User: What surface does this minibinder cover on its target, a DUF3108 domain-containing protein from Variovorax?

Target: MHSNKSFVFKAILGTAVAAAATGSAIAAASSFADCFKLKPGVAYTLSDRSKVRIVKGQFAGKAAIGVVSIDEGVKSVKYFDETGRQRLGSEQYGIAGLGGDASKVVIKEVFAAPFPEVPADAKPGGTFKLTGKGTRTTKDGSEAFDFGKRYQSEHVFVGFENLELKPNYNPRTFENVCHLSSRGTDNSVDSWYAPEYGVIKMQVKTSKGEPLFSYELDGLEER

Starting binder: MDLEELIDELIILSYSSPENWDEFVEALSKKLSDFADEPLPEKIKKIFKKQYRKNKASNLKVVK

Backbone model:
Amino acid sequence: MHSNKSFVFKAILGTAVAAAATGSAIAAASSFADCFKLKPGVAYTLSDRSKVRIVKGQFAGKAAIGVVSIDEGVKSVKYFDETGRQRLGSEQYGIAGLGGDASKVVIKEVFAAPFPEVPADAKPGGTFKLTGKGTRTTKDGSEAFDFGKRYQSEHVFVGFENLELKPNYNPRTFENVCHLSSRGTDNSVDSWYAPEYGVIKMQVKTSKGEPLFSYELDGLEER
Amino acid sequence: MDLEELIDELIILSYSSPENWDEFVEALSKKLSDFADEPLPEKIKKIFKKQYRKNKASNLKVVK
Repeated sequence: MHSNKSFVFKAILGTAVAAAATGSAIAAASSFADCFKLKPGVAYTLSDRSKVRIVKGQFAGKAAIGVVSIDEGVKSVKYFDETGRQRLGSEQYGIAGLGGDASKVVIKEVFAAPFPEVPADAKPGGTFKLTGKGTRTTKDGSEAFDFGKRYQSEHVFVGFENLELKPNYNPRTFENVCHLSSRGTDNSVDSWYAPEYGVIKMQVKTSKGEPLFSYELDGLEER
Repeated sequence: MDLEELIDELIILSYSSPENWDEFVEALSKKLSDFADEPLPEKIKKIFKKQYRKNKASNLKVVK
């Protein structure tokens, strides 16, 4: 099978995968931990018009992988360790198109060891809790915080799923992505993690189950 | 306050933890009224309302 993105497109040279007659599989996970692996160089667009780029770098003196998100000029970066399972921190930038400075970090968060960490070996139906201590720095100073006061801390690994998405209007299947669910007092969050890509779909609902916010991968760059 | 400082404060506000939408919108409006007699573009309001919703929904819980 080959990609429908296609068109006059030179054949996507997936590896010479023997299952060519089936739909092209993207980012198939072989384990739970695989879903969190991040590949520098990956870039895509989400249906809320935000753009994502995964980069290799450093954060707080450690090797890190940054997930850069730009939404109408609003840039943020989430930093992870090389496994993609430990959250190291984040940066929120100024907005040049509104008179700010896009090179300036306006908010910086740095977690201390032990970092918030997704376990390597969760099983479908399993639960886990992310915990950790962070420091948030702005122009007004630095404040300590607990991970669970700022971020979704309790998660269920619902299981592996196949997602058919339509990047650039072309159907593509992300096979065996990890579906995570987090339930808060005010809302619930469902997230789908694909190996190498990070979160490719998210749905947020009120406590009554009404849609509040969602996005999904909507554009892939051709190589 | 100049525009860069206002934008930075709006970034911080949208990332901070007003408990609900109405409280956020009131705080946003107050900061914009203090930016003098010039109305801010509706684009600025739209961007920061979206950012608050994303931050509250995805990454940021209301702090008590």

Advisor: It covers a face of strands and adjoining loops. Its first helix lies by target Ile95, Leu98, Val106 and Ile107, while its third reaches acidic Asp48 and Asp71. All structures and outcomes here are computed predictions, not assay results.

User: Does mutating the binder's isoleucine 7 to threonine, tyrosine 15 to serine and glutamine 51 to glutamate leave binding unchanged?

Advisor: Yes, predicted binding is about the same, so the start remains the current lead. In the first helix, Thr7 and Ser15 give up contact with target Ile95 and Ile107 but hydrogen-bond to Leu98 and Arg136, perhaps compensating. Third-helix Glu51 loses the hydrogen bond to target Asp71.

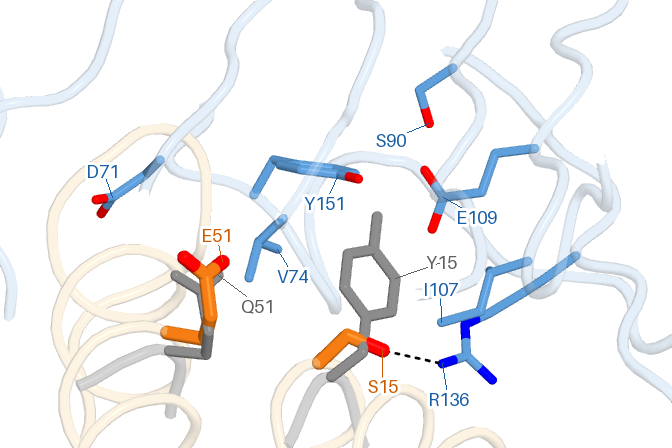
Tyrosine 15 to serine and glutamine 51 to glutamate (old gray, new orange), with target Asp71, Ile107 and Arg136 in blue. Only one of the repeated predictions is pictured each time, with dashes for its possible hydrogen bonds; the discussion ignores those that don't recur across predictions.

User: What happens with isoleucine 12 to asparagine, lysine 54 to phenylalanine and lysine 61 to arginine?

Advisor: Predicted binding gets far weaker, and the candidate cannot be placed reliably. Binder Ile12 normally rests against target Val106 and Ile107, and binder Lys54 pairs with Asp48 and Asp71. Losing either the hydrophobic fit or the charge could be responsible.

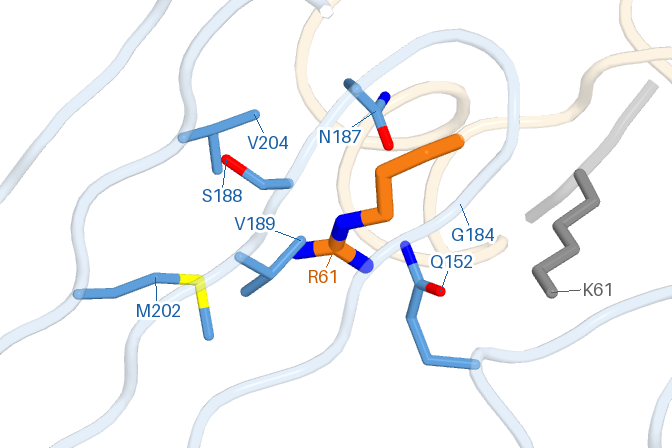
Lysine 61 to arginine, overlaid on the earlier pose, with target Gln152, Asn187 and Val189.

User: What follows from glutamate 19 to aspartate and lysine 61 to alanine?

Advisor: Improvement, as predicted, making this the current lead. Both loop residues only graze the target, so their contacts explain little. The binder shifts, with its Asn59 gaining a hydrogen bond to target Tyr151 and its Val62 reaching Val118.

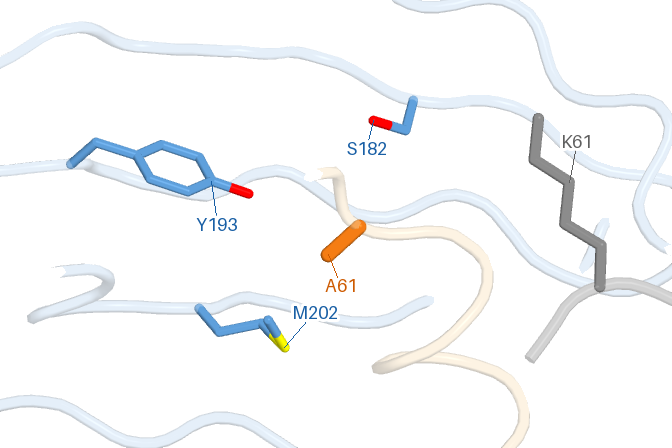
Lysine 61 to alanine, with the old binder overlaid on the new pose, by target Ser182, Tyr193 and Met202.

User: Do isoleucine 44 to serine and lysine 54 to glutamate leave binding unchanged?

Advisor: No, modelled binding goes down. In the third helix, position 44 only brushes target Leu98 either way. Glu54 replaces salt bridges to target Asp48 and Asp71 with like-charge repulsion, the likelier cause.

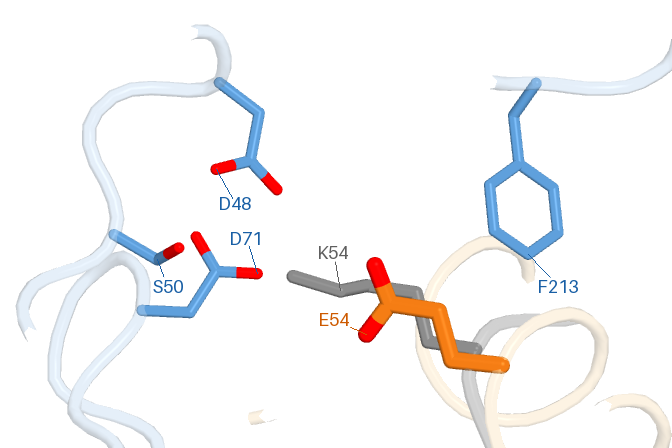
Lysine 54 to glutamate beside target Asp48, Asp71 and Phe213.

User: What happens with lysine 54 to arginine, lysine 56 to arginine and leucine 60 to glutamine?

Advisor: Nothing really; predicted binding is roughly unchanged, and the current lead stays. Binder Arg54 preserves both salt bridges, and Arg56 adds one to target Asp186. Binder Gln60 trades broad packing for hydrogen bonds to target Ser182 and Asn187, possibly an even exchange.

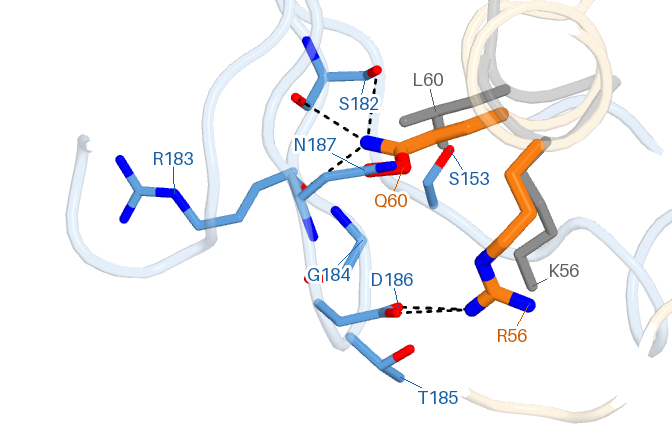
Leucine 60 to glutamine and lysine 56 to arginine near target Ser182, Asp186 and Asn187.

User: Give a verdict on tyrosine 15 to tryptophan, tyrosine 52 to phenylalanine, lysine 56 to histidine and asparagine 59 to aspartate.

Advisor: Decline, by prediction. Binder Trp15 loses hydrogen bonds to target Ser90 and Glu109 while finding others, and binder Asp59 loses the one to Tyr151. Positions 52 and 56 hardly engage. The pose also moves, so no single cause stands out.

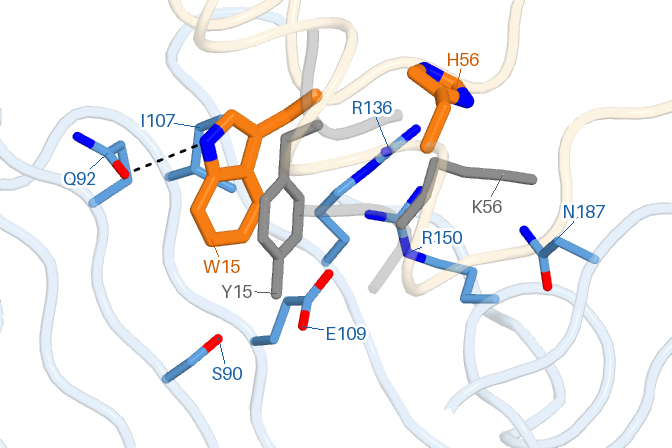
Tyrosine 15 to tryptophan and lysine 56 to histidine, with target Gln92, Glu109 and Asn187.

User: Do glutamate 5 to glutamine, phenylalanine 48 to tyrosine and serine 58 to tryptophan leave binding unchanged?

Advisor: No, predicted binding drops sharply, leaving no trustworthy pose. Binder Phe48 lies against target Ile95 and Leu98, where a hydroxyl may be unwelcome. Replacing little Ser58 with tryptophan could also crowd target Lys78 and Arg87.

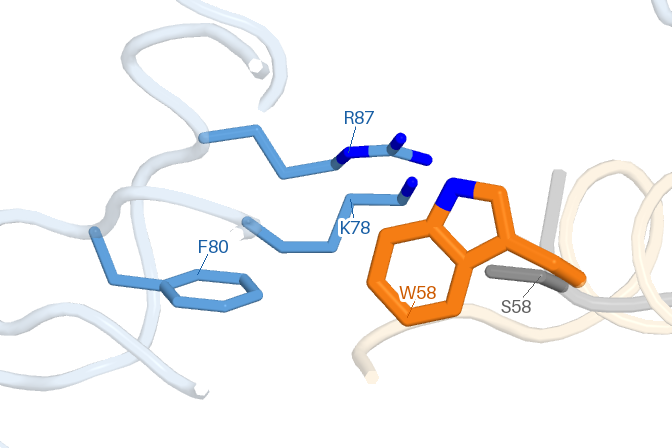
Serine 58 to tryptophan by target Lys78, Phe80 and Arg87.

User: What if we go with asparagine 59 to leucine, valine 63 to leucine and lysine 64 to glutamate?

Advisor: Predicted binding improves, and this candidate becomes the current lead. Binder Leu59 gives up the hydrogen bond to target Tyr151 but leans on it and Arg150, pairing backbones with Gln152. In the tail, Leu63 keeps target Phe36, Phe80 and Tyr193 and adds Arg87 and Val118, while Glu64 adds target Val199. Fuller hydrophobic packing plausibly helps.

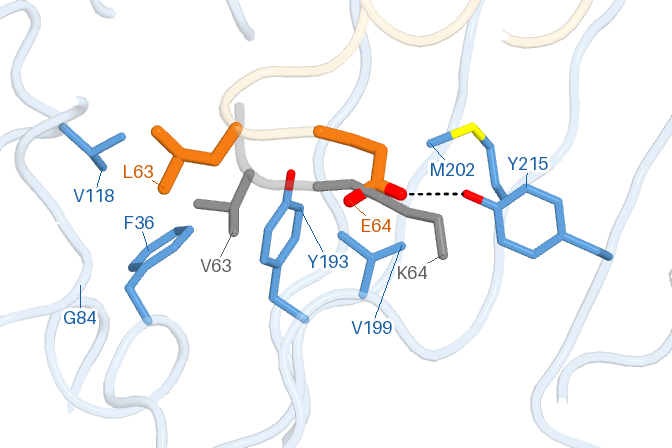
Valine 63 to leucine and lysine 64 to glutamate among target Phe36, Val118, Tyr193 and Val199.

User: Sum up glutamate 4 to aspartate, arginine 53 to glutamine, lysine 54 to arginine and valine 62 to isoleucine.

Advisor: Decline, in the predictions. Binder Arg54 holds target Asp48 but not Asp71, which also loses its bond to binder Gln51. Yet Asp4 gains a salt bridge to target Lys104 and Ile62 reaches target Val118, so the contacts give no clear explanation.

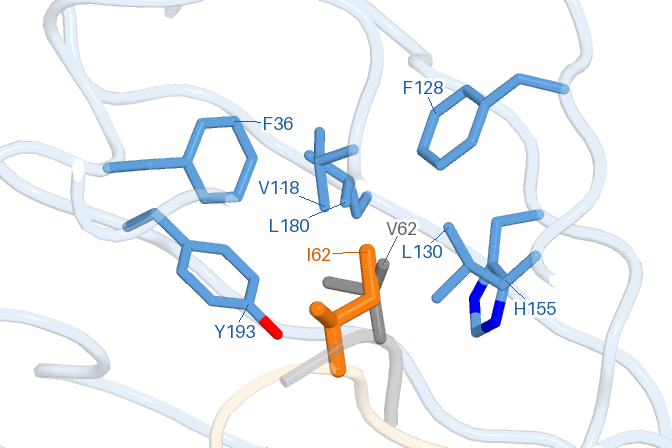
Valine 62 to isoleucine among target Val118, Phe128, Leu130 and Tyr193.

User: Do lysine 30 to glutamate, arginine 53 to alanine and glutamate 64 to phenylalanine leave binding unchanged?

Advisor: No, computed binding goes down. Position 30 is off the interface, and Ala53 still touches target Phe213. Binder Phe64 forfeits a hydrogen bond to target Tyr215, and binder Leu59 loses its backbone pairing; either may contribute.

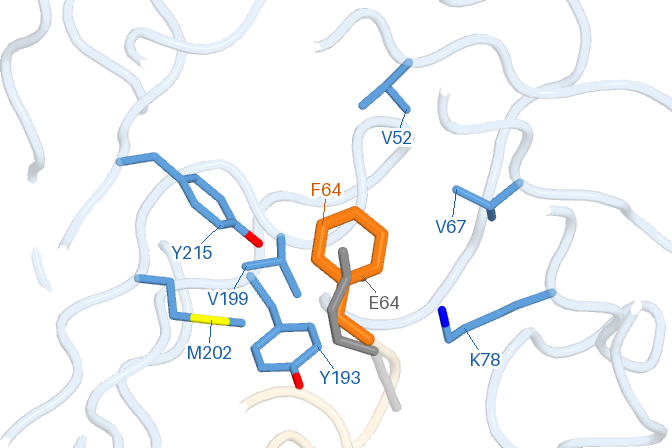
Glutamate 64 to phenylalanine near target Val199, Met202 and Tyr215.

User: What happens with aspartate 8 to glutamate, glutamine 51 to histidine and lysine 54 to leucine?

Advisor: Binding is expected to be much weaker, with no dependable placement. In the current lead, Asp8 pairs with target Lys104, and Gln51 and Lys54 both engage target Asp71. Leucine cannot form salt bridges, making it a suspect, though its effect is not isolated.

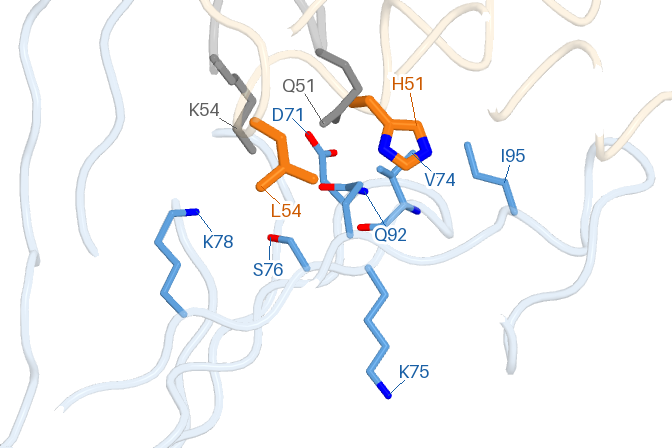
Lysine 54 to leucine and glutamine 51 to histidine, overlaid on the earlier pose, near target Asp71 and Val74.

User: A verdict on tyrosine 15 to arginine and glutamine 51 to isoleucine?

Advisor: Decline, as modelled. Binder Arg15 loses tyrosine's hydrogen bonds to target Ser90, Glu109 and Tyr151, and its charge may sit poorly near target Arg136. Binder Ile51 keeps target Val74 but cannot hydrogen-bond to Asp71.

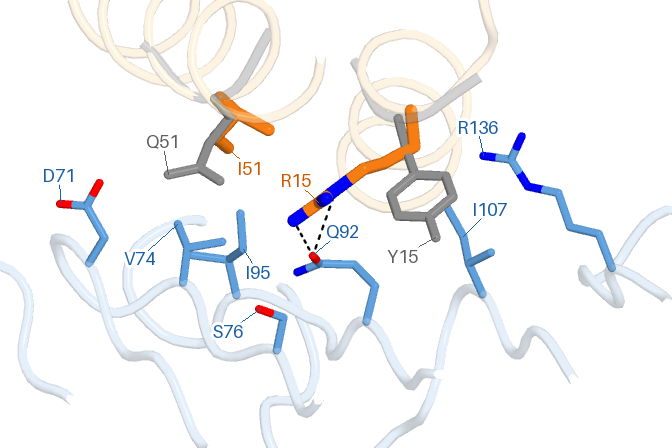
Tyrosine 15 to arginine and glutamine 51 to isoleucine, with target Asp71, Val74 and Arg136.

User: Do glutamate 4 to aspartate and leucine 59 to tryptophan leave binding unchanged?

Advisor: No, predicted binding falls. Binder Asp4 still meets target Gly100, and Trp59 retains leucine's partners, so the contacts do not explain it.

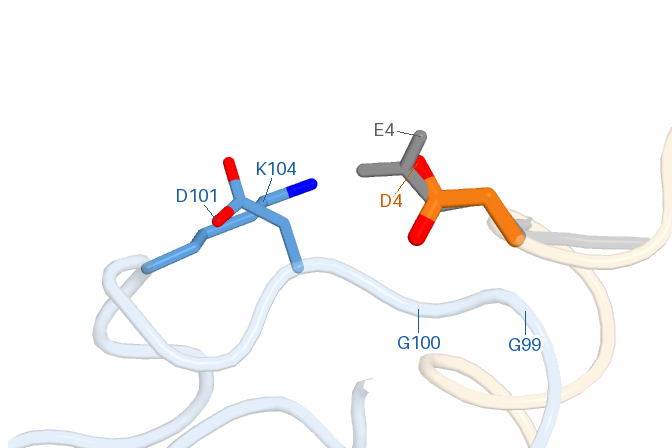
Glutamate 4 to aspartate beside target Gly100, Asp101 and Lys104.

User: What happens with tyrosine 15 to tryptophan and glutamine 51 to glutamate?

Advisor: Predicted binding hardly moves, and the current lead stands. Both lose side-chain hydrogen bonds, but Trp15 still covers target Ile107 and Arg150, and Glu51 still meets target Val74. Those bonds appear dispensable here.

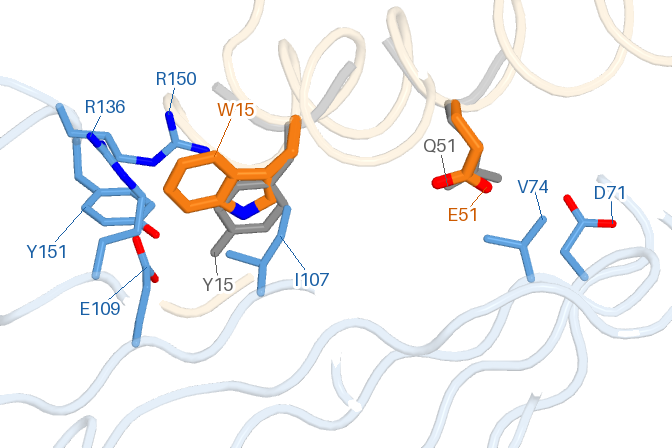
Tyrosine 15 to tryptophan and glutamine 51 to glutamate, with target Val74, Ile107 and Arg150.

User: How about isoleucine 7 to leucine, glutamate 9 to aspartate, lysine 43 to glutamate and isoleucine 47 to valine?

Advisor: Improvement is predicted, and all four carry forward. Binder Leu7 keeps target Ile95 and Leu98 and adds Gly99, perhaps fitting that loop better. Asp9 retains the salt bridge to target Lys139. In the third helix, Val47 moves from target Leu98 to Glu72, which binder Glu43 also approaches despite their like charges. No mutation can take sole credit.

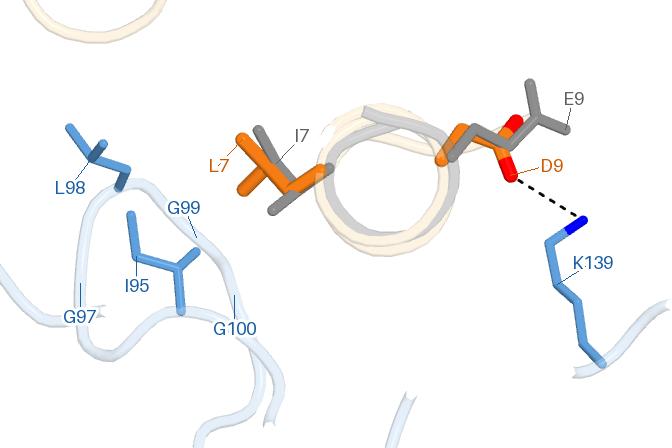
Isoleucine 7 to leucine and glutamate 9 to aspartate near target Ile95, Leu98, Gly99 and Lys139.

User: Which candidate is best overall?

Advisor: That last one, with a confidently modelled interface and far better predicted binding than the start. It combines Leu7, Asp9, Asp19, Glu43, Val47, Leu59, Ala61, Leu63 and Glu64.

Final binder: MDLEELLDDLIILSYSSPDNWDEFVEALSKKLSDFADEPLPEEIKKVFKKQYRKNKASLLAVLE

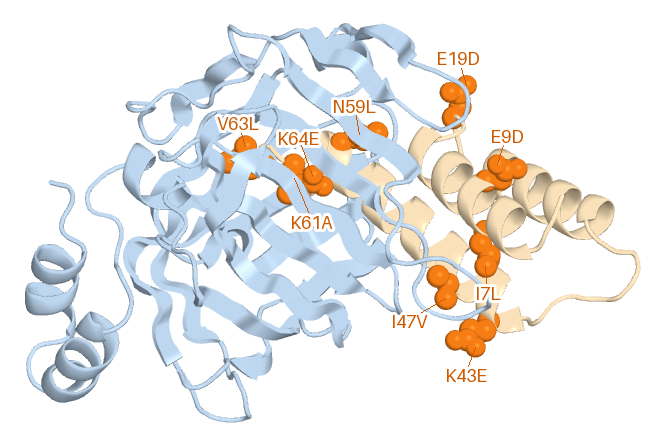
The final complex, target pale blue and binder pale orange, with side chains that differ from the start as orange spheres.

User: What does this target want from a binder?

Advisor: The predictions favor aliphatic residues at binder positions 7, 11 and 12 against the target's Ile95 and Val106 region, acids at 8 and 9 for its Lys104 and Lys139, and positive charges at 50 and 54 for its Asp48 and Asp71. They also favor medium-sized hydrophobic residues at 59, 60, 62 and 63, the last two nestling among target aromatics. Binder Tyr15 and Gln51 tolerate some substitution.

They disfavor removing the positive charge at 54, and caution against asparagine at 12, arginine at 15 and large aromatics at 58, 59 or 64, although each warning comes from combined mutations.